# A Nanobody Against the N-Terminal Domain of a Myxobacterial DjlA-Type Co-chaperone

The target was a co-chaperone DjlA N-terminal domain-containing protein from unclassified Myxococcales; the sequence shown may be one domain of it.

Target sequence: MIPDERVAYALAAWKRFDESVPDTLLRAVAGAFVLVATCDGDLSDSEANRFLEMLGSKADALSPLDFDELSQTFQDLSGAMISDPGDGRRLALEYVARVKDTPQYAELVSGAAQIAASADGRIELVEEKVMGNIRDALGIPRPK

Starting nanobody, numbered sequentially along the chain: EVQLVESGGGLVQAGGSLRLSCVASGINLGNSTMAWYRQPPGNERDWVATISRRVILYADSVKGRFTVSRDNAKNTLYLQMNSLEPEDTATYYCWDQKNIIWGQGTLVTVSS

Predicted complex (target, then binder):
């Protein structure tokens, strides 16, 4: 499946999700977003803000999520990442891993990461640097 | 209806200070991600600072000189600008991330 088809599939999966989004899923999405935002190095204030602008533009695409809470959780993790990149990265992966026992949520989180990576214009870099770690945390096999 | 109104702009000498206000209606600033942007004359809009519930981000060019705060009781966002330089001359806008809403702007002119 080529990247554009993966993103379209992920968008459709989020659009079909008609339940309340539990806090664990929301936090896992925020964790994945911070990992995508830091795919090529440490996070700066300007990089975190650029990603927040992008998230605002995609609010409708991820409409089942409480957007205010998603943005606040992302910013909390971004702050942690800026202060201590190692601990921030560990915390982001921990949030992602909390949904690994729910395959539907794991697929939604993986899809959200790809949506964000595509919107950020860095889907190839994110696939190279970050998606393997996200898939491992979610219990999803890495593609060969 | 969400509305943002900036005020407090004016003419100030280099090295001086100004405090800008952004009064919001139709949203609760306490739970919103808000930002300040500025547009220098003849240039594109530049990011200045973003504030969330617990985190504040600053552009490198203003870090240490500008401070963002808010008063939730007055539903007002502030930008305290110290050690102003002529390069800070711009129309300053507040911005609401969720609704993608801008205010009308307030002009700050810093003379040398």
């Amino acid at each position: 499946m080529i990247p554009d088809e993966r993103v379209a599939y992920a968008l459709a999966a989020w659009k079909r999700f008609d339940e309340s989004v539990p806090d664990t899923l929301l936090r896992a999405v925020a964790g994945a977003f911070v990992l995508v935002a830091t795919c090529d190095g440490d996070l700066s204030d300007s990089e975190a803000n650029r990603f927040l602008e992008m998230l605002g533009s995609k609010a409708d695409a991820l409409s089942p999520l409480d957007f205010d809470e998603l943005s606040q959780t992302f910013q909390d993790l971004s702050g942690a990442m800026i202060s201590d990149p190692g601990d921030g990265r560990r915390l982001a992966l921990e949030y992602v891993a909390r949904v690994k026992d729910t395959p539907q949520y794991a697929e939604l989180v993986s899809g959200a990461a790809q949506i964000a990576a595509s919107a950020d214009g860095r889907i190839e870099l994110v696939e190279e640097k970050v998606m393997g770690n996200i898939r491992d945390a979610l219990g999803i096999p890495r593609p060969k | 209806e969400v509305q943002l109104v900036e005020s407090g702009g004016g003419l100030v000498q280099a090295g001086g200070s100004l405090r800008l206000s952004c009064v919001a209606s139709g949203i609760n600033l306490g739970n919103s991600t808000m930002a300040w942007y500025r547009q220098p004359p003849g240039n594109e809009r530049d990011w200045v600072a973003t504030i969330s519930r617990r985190v504040i981000l600053y552009a490198d060019s203003v870090k240490g000189r500008f401070t963002v705060s808010r008063d939730n009781a007055k539903n007002t966002l502030y930008l305290q600008m110290n050690s102003l330089e002529p390069e800070d001359t711009a129309t300053y806008y507040c911005w609401d991330q969720k609704n993608i809403i801008w205010g009308q702007g307030t002009l700050v002119t810093v003379s040398s």

All structures and all effects on binding described here were computed by structure prediction; none was measured in a laboratory.

## CDR2: positions 53, 54 and 57

The starting design served as the first template. In the L57D variant, the substitution replaced binder Leu57, a CDR2 residue that packed against Asp45, Ala48 and Asn49 of the target. Binding was examined for this variant, and the predicted result was a large loss relative to the template, which was kept. No dependable placement emerged for the new side chain, so its contacts cannot be described. The likely reason is that a charged Asp was a poor substitute for a nonpolar residue beside Ala48, and it also brought a negative charge close to the target's own Asp45.

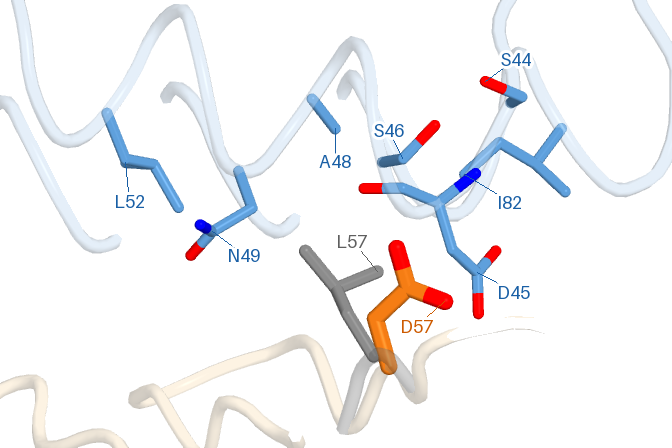
L57D laid onto the earlier design's pose, with the old side chain in gray, the new one in orange and target residues including Asp45, Ala48 and Asn49 in blue. Only one of the repeated predictions is pictured each time, with dashes for its possible hydrogen bonds; some don't hold up in repeat predictions, and the text doesn't count them.

The next variant, R53E, altered another CDR2 residue. Arg53 of the binder formed a salt bridge with target Glu69, packed against Gln72 and hydrogen-bonded to Gln72 through its own backbone. With R53E made, binding to the target was predicted to be much poorer, and the template stayed as it was. Again no reliable arrangement was obtained. Reversing the charge probably set one acid against another, Glu53 of the binder against Glu69 of the target.

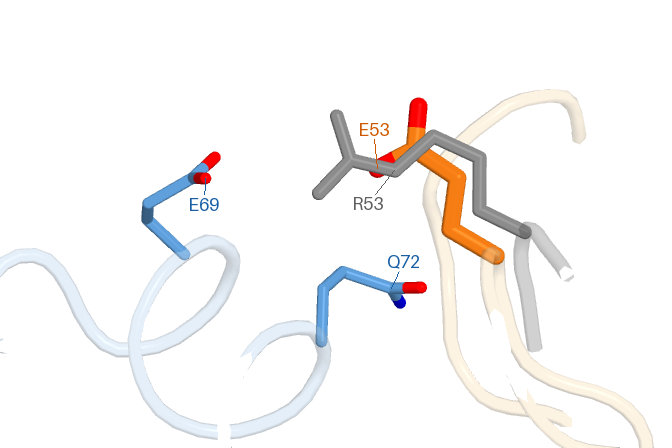
R53E laid onto the earlier design's pose, with target residues Glu69 and Gln72.

R54L changed the neighboring CDR2 residue, Arg54, whose contact was a salt bridge with target Asp76. Per the model, R54L probably impaired recognition of the target severely, and it was not carried forward. The new contacts could not be assigned with any confidence. Leu carries no charge and cannot form a salt bridge, so Asp76 was probably left without its partner.

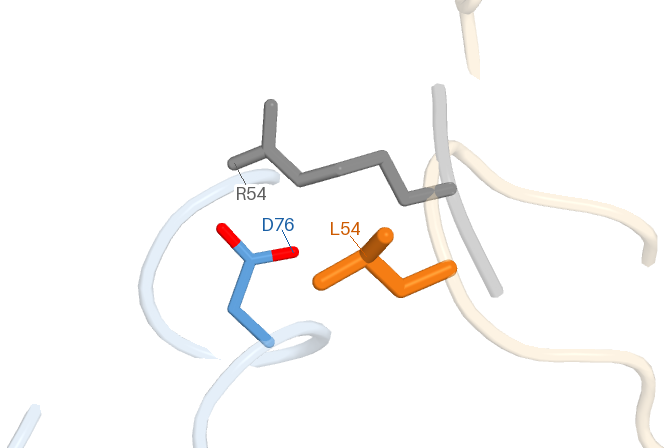
R54L, with target residue Asp76.

L57I returned to position 57, where Leu still packed against Asp45, Ala48 and Asn49. In terms of predicted binding, L57I presumably made the binder roughly equal to the template, which was retained. Ile57 kept its packing on Asp45 and Asn49 but not on Ala48. Elsewhere, Arg54 gained packing and a backbone hydrogen bond to Gln72, while Thr33 lost its hydrogen bonds to Gln72 and Gln75, and Tyr58 lost its backbone hydrogen bond to Asp45. Ile and Leu are similar in size and both nonpolar, which probably explains the small net effect.

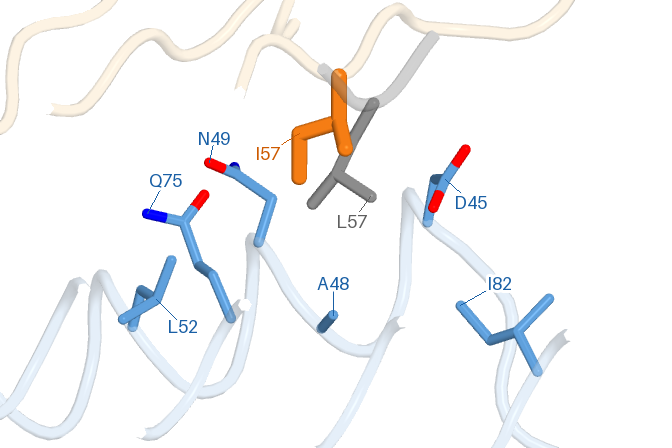
L57I, with target residues including Asp45, Ala48 and Asn49.

L57F placed an aromatic ring at the same position, replacing the same Leu and its contacts with Asp45, Ala48 and Asn49. For L57F, predicted binding went up, and the variant became the new template. Phe57 packed against Asp45 and Ala48 and reached Gln75 and Ser78, giving up Asn49. The larger nonpolar surface of Phe probably suited this part of the target better than the smaller Leu.

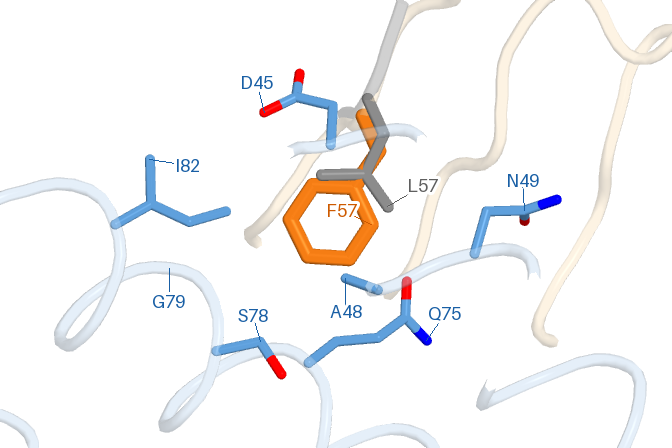
L57F, with target residues including Asp45, Ala48, Gln75 and Ser78.

R53H was built on the Phe57 template. It removed Arg53, with its salt bridge to Glu69 and its packing and backbone hydrogen bond to Gln72. Against the target, the R53H form was predicted to perform about on a par with the template, which was left unchanged. His53 made only slight contact with Gln72, and the salt bridge between binder Lys98 and target Asp68 also disappeared. The contacts alone would suggest a loss, so they do not explain this result. Taken with R53E, it suggests that an acid at position 53 was more harmful than the mere absence of the Arg.

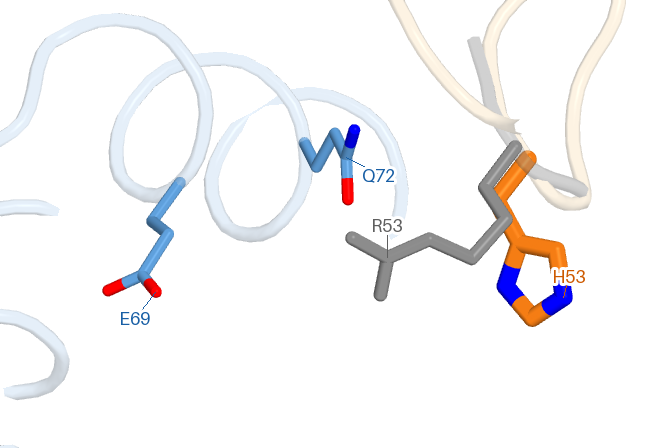
R53H, with target residues Glu69 and Gln72.

## CDR2 and CDR3: positions 52 and 100

S52D replaced a small CDR2 residue, Ser52, which packed against target Gln75. Binding was the property examined, and the predicted outcome was a large loss relative to the template, so Ser52 stayed. No trustworthy position was found for Asp52. Asp is both bulkier than Ser and negatively charged, and either property may have been unwelcome here.

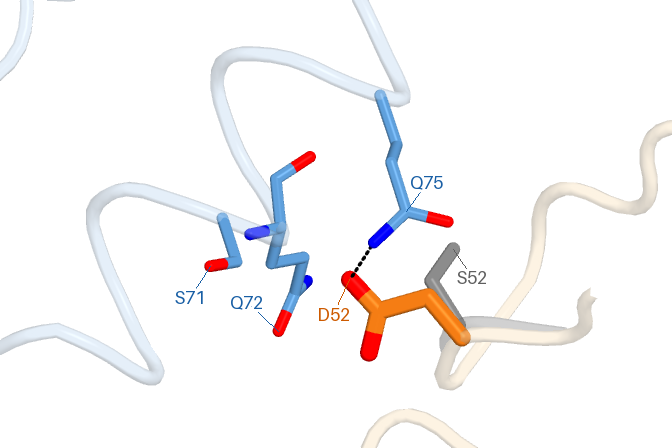
S52D, with target residues Ser71, Gln72 and Gln75.

I100R lay in CDR3, where Ile100 had no steady contact with the target. With this substitution made, binding was predicted to be better, and Arg100 was carried into the new template. Its side chain hydrogen-bonded to the backbone of target Gly56. The long, polar Arg could probably make a contact that the nonpolar Ile could not, though whether this one bond accounts for the gain is uncertain.

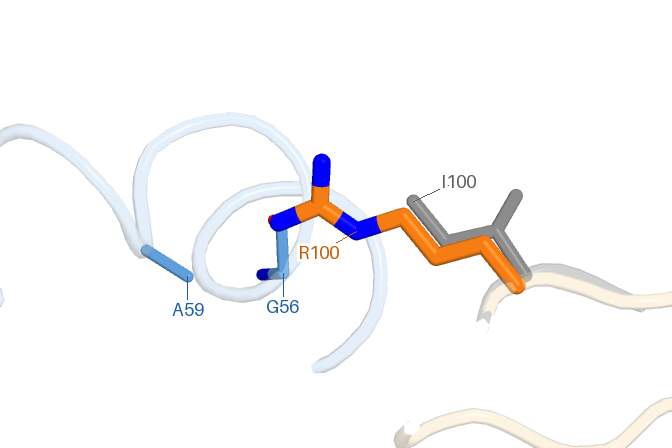
I100R, with target residues Gly56 and Ala59.

## CDR2: positions 57 and 58

F57W exchanged one aromatic residue for a larger one. In the current template, Phe57 packed against Asp45, Ala48, Gln75 and Ile82. Per the model, F57W probably impaired recognition of the target badly, and Phe57 was kept. The prediction gave no settled placement for Trp57. Its extra bulk was probably more than the space occupied by Phe could take.

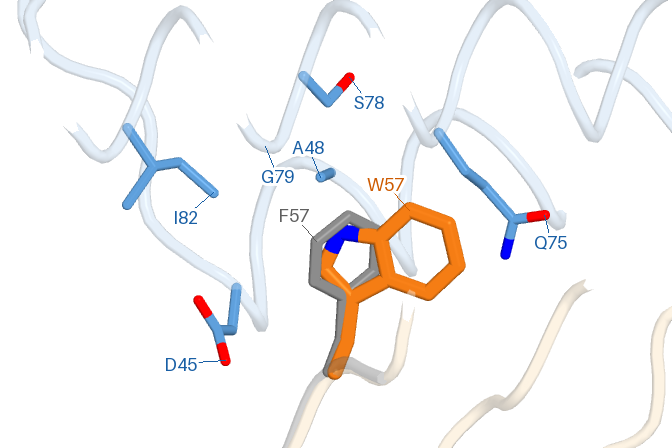
F57W laid onto the earlier design's pose, with target residues including Asp45, Ala48, Gln75 and Ile82.

Y58W changed the adjacent residue, Tyr58, whose contact was a hydrogen bond from its backbone to target Asp45. In terms of predicted binding, Y58W presumably left the binder about level with the template, which did not change. Trp58 preserved the backbone hydrogen bond. Nearby, Lys98 gained packing on Phe67, and Arg100 exchanged its hydrogen bond to the Gly56 backbone for packing on Ser57. Because the listed contact at position 58 came from the backbone, a change of side chain there probably mattered little.

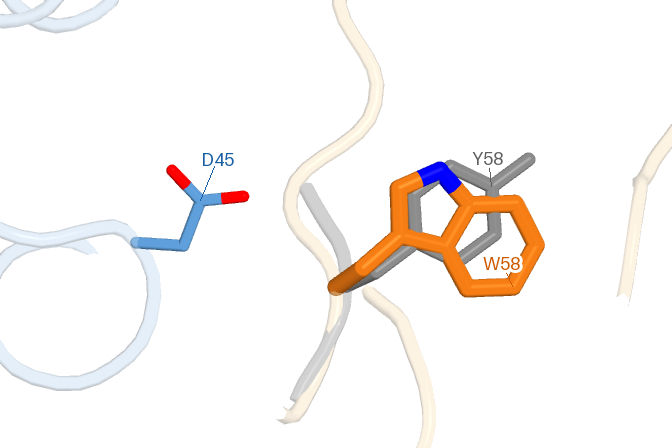
Y58W, with target residue Asp45.

F57L put the original Leu back at position 57, now with Arg100 present. The Phe it replaced packed against Asp45, Ala48, Gln75 and Ile82. For F57L, predicted binding went down, and Phe57 remained in the template. Leu57 packed against Asp45, Ala48 and Asn49, as it had in the starting design. Ser52 gained a hydrogen bond to Gln72 and Lys98 gained packing on Phe67, whereas Thr33 lost its hydrogen bond to Gln72, Lys98 its packing on Asp68 and Arg100 its hydrogen bond to Gly56. The smaller nonpolar surface of Leu is the likeliest reason, and it agrees with the earlier gain from L57F.

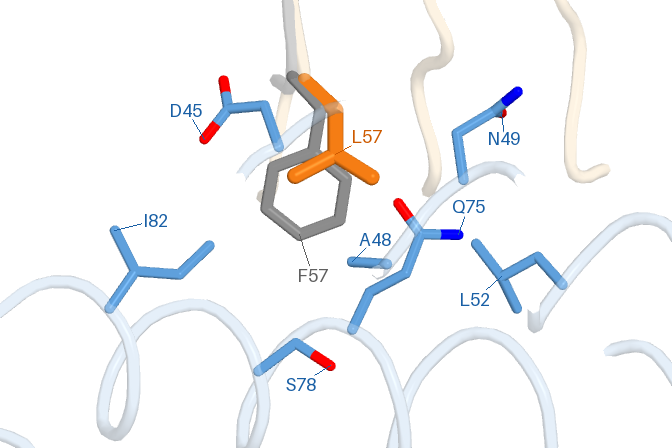
F57L, with target residues including Asp45, Ala48, Asn49 and Gln75.

## CDR2: position 52

S52Q again replaced Ser52 and its packing against Gln75, this time with a longer, uncharged residue. Against the target, the S52Q form was predicted to perform far worse than the template, which was retained. Gln52 itself gained contacts: it packed against Gln72 and Gln75 and hydrogen-bonded to Gln75. Phe57 also packed on Asn49, and Gln97 hydrogen-bonded to the Leu52 backbone. In exchange, Arg53 lost both its salt bridge to Glu69 and its backbone hydrogen bond to Gln72, and Thr33 lost its hydrogen bond to Gln72. The larger side chain probably disturbed its neighbors more than its own contacts repaid.

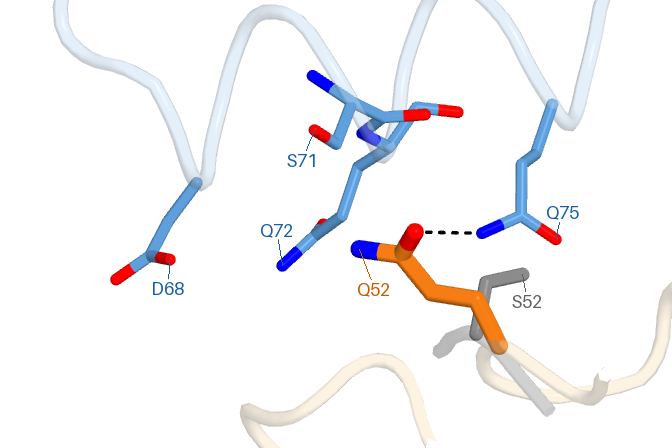
S52Q, with target residues Asp68, Ser71, Gln72 and Gln75.

S52G went the other way in size, removing the Ser side chain that packed against Gln75. Binding was examined, and the predicted result was a large gain over the template; Gly52 was carried forward. Gly52 made only faint contact with Gln72 and Gln75, so new contacts do not explain the improvement. Relief of crowding is a plausible reason, in keeping with the losses predicted for the larger Asp and Gln.

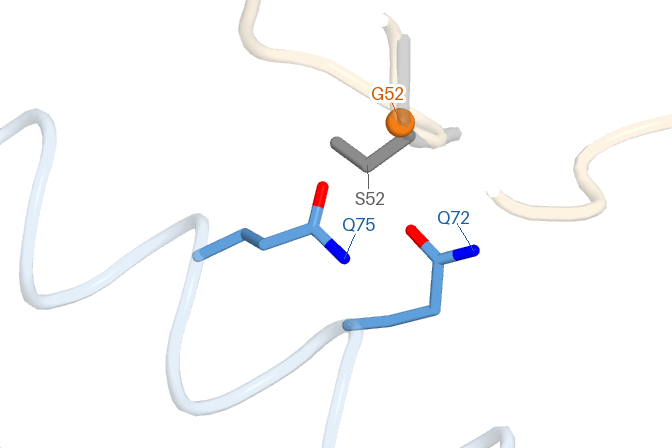
S52G, with target residues Gln72 and Gln75.

## CDR1: positions 31 and 33

T33H replaced Thr33, a CDR1 residue hydrogen-bonded to target Gln72 and Gln75. With T33H made, binding was predicted to be much poorer, and Thr33 stayed. His33 packed against Ser71, Gln72 and Gln75 and kept a hydrogen bond to Gln75. Gly52 and Val55 gained backbone hydrogen bonds to Gln75, and Val55 also packed on it. Against these gains, Asn31 lost its backbone hydrogen bond to Gln72, and Gln97 its hydrogen bond to Ser71. The bulkier His probably upset the surrounding contacts.

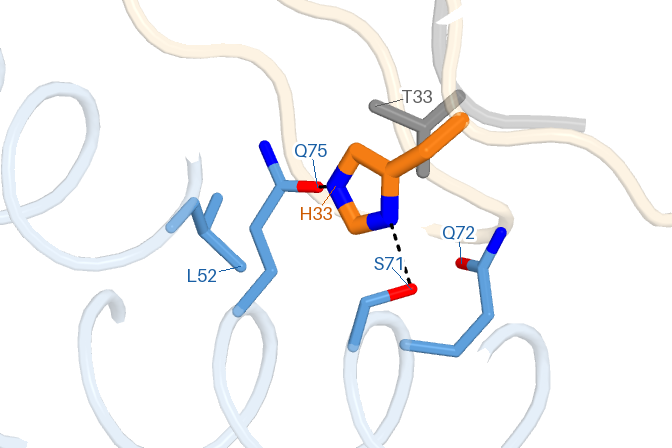
T33H, with target residues Leu52, Ser71, Gln72 and Gln75.

N31S altered a second CDR1 residue, Asn31, whose backbone hydrogen-bonded to Gln72. Per the model, N31S probably left recognition of the target intact, with binding about equal to that of the template, which kept its Asn. Ser31 made the same backbone hydrogen bond. The side chain had no listed contact of its own, which probably explains why shortening it had little effect.

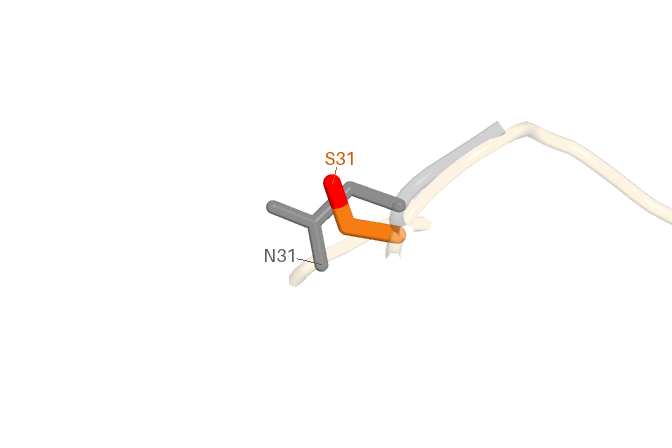
N31S, with no target residue close enough to be drawn.

## CDR2: positions 50 and 57

F57K tested a positive charge at position 57, where Phe now packed against Asp45, Ala48, Gln75, Ser78 and Ile82. In terms of predicted binding, F57K presumably made the binder far inferior to the template, and it was set aside. The binder settled differently on the target, with Lys57 hydrogen-bonded to Asn49 and packed against Leu52 and Glu53. A charged, flexible chain was probably a poor replacement for the nonpolar ring, even with the acidic Asp45 nearby.

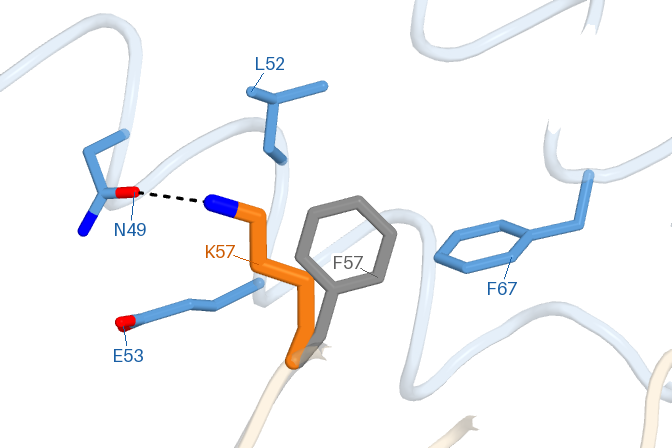
F57K, with the old binder laid onto the new pose and target residues Asn49, Leu52, Glu53 and Phe67.

F57Y kept the aromatic ring but added a hydroxyl group, replacing the same Phe and its five packing contacts. For F57Y, predicted binding went down, and Phe57 was retained. Tyr57 packed against Asp45, Ala48, Asn49 and Gln75 and hydrogen-bonded to Ser78, while Val55 gained packing on Gln75. The packing on Ile82 was gone. The added polar group probably cost more in this partly nonpolar setting than its hydrogen bond returned.

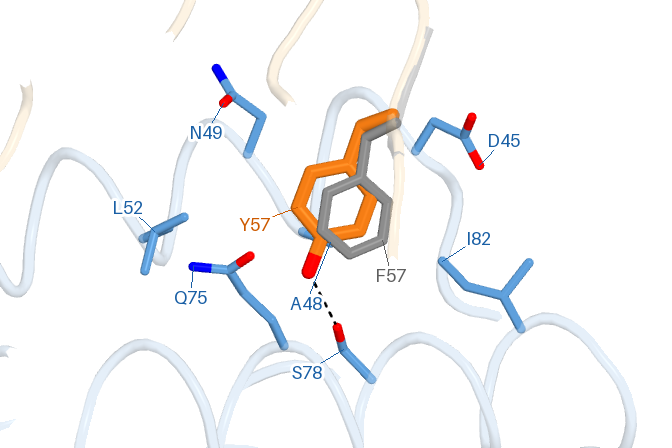
F57Y, with target residues including Asp45, Ala48, Ser78 and Ile82.

T50M replaced Thr50, which hydrogen-bonded to target Asn49. Against the target, the T50M form was predicted to perform about as well as the template, which was left as it stood. Met50 lost that hydrogen bond but packed against Gln75. Val55 also packed on Gln75, while Phe57 gave up Gln75 and took up Gly79. A polar contact was traded for nonpolar ones, and the two probably came close to balancing.

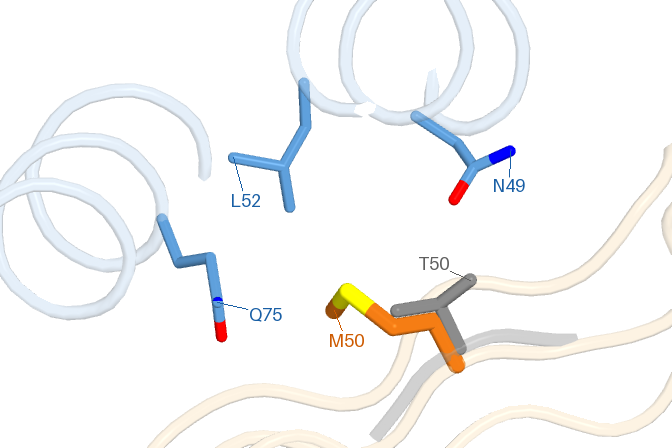
T50M, with target residues Asn49, Leu52 and Gln75.

## The final design

The best design overall was the last template, which carried S52G/L57F/I100R relative to the start and was predicted to bind far better.

Final nanobody: EVQLVESGGGLVQAGGSLRLSCVASGINLGNSTMAWYRQPPGNERDWVATIGRRVIFYADSVKGRFTVSRDNAKNTLYLQMNSLEPEDTATYYCWDQKNRIWGQGTLVTVSS

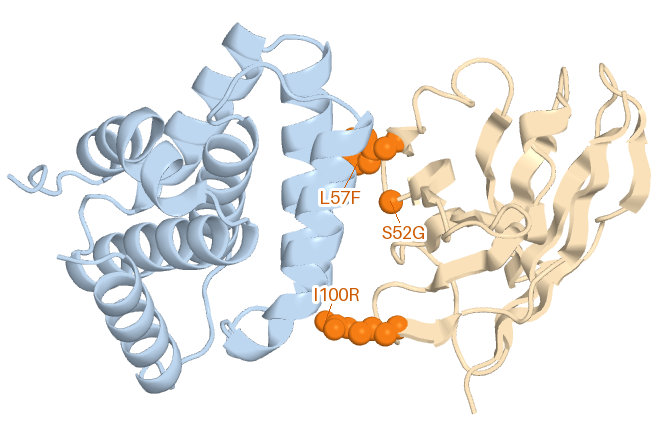
The whole final complex, with the target in pale blue, the binder in pale orange and the side chains that differ from the start as orange spheres.

## What this target wants from a binder

The predictions favor a nonpolar aromatic residue of moderate size at position 57, facing Asp45, Ala48, Gln75, Ser78 and Ile82. Phe was preferred to Leu and Tyr, while Trp, Asp and Lys fared far worse. Ile was compared only with Leu, and the two were about equal.

At position 52, they favor the smallest residue. Gly surpassed Ser, and both larger replacements, Asp and Gln, were strongly disfavored, even though Gln made more contacts of its own.

The target's acidic residues favor basic partners. Arg54 opposite Asp76 appears important, although only Leu was tried in its place. At position 53, an acid should be avoided near Glu69, but His was tolerated, so Arg is not strictly required. Lys63 and Lys98 paired with Asp45 and Asp68 in the final model, but neither was varied.

Thr33 is best kept in place of the bulkier His. Positions 31, 50 and 58 tolerated the single changes tried there. Arg100 was favored over Ile, but its bond to Gly56 was absent from the final model and was lost in Y58W without a clear penalty, so the source of its benefit remains open.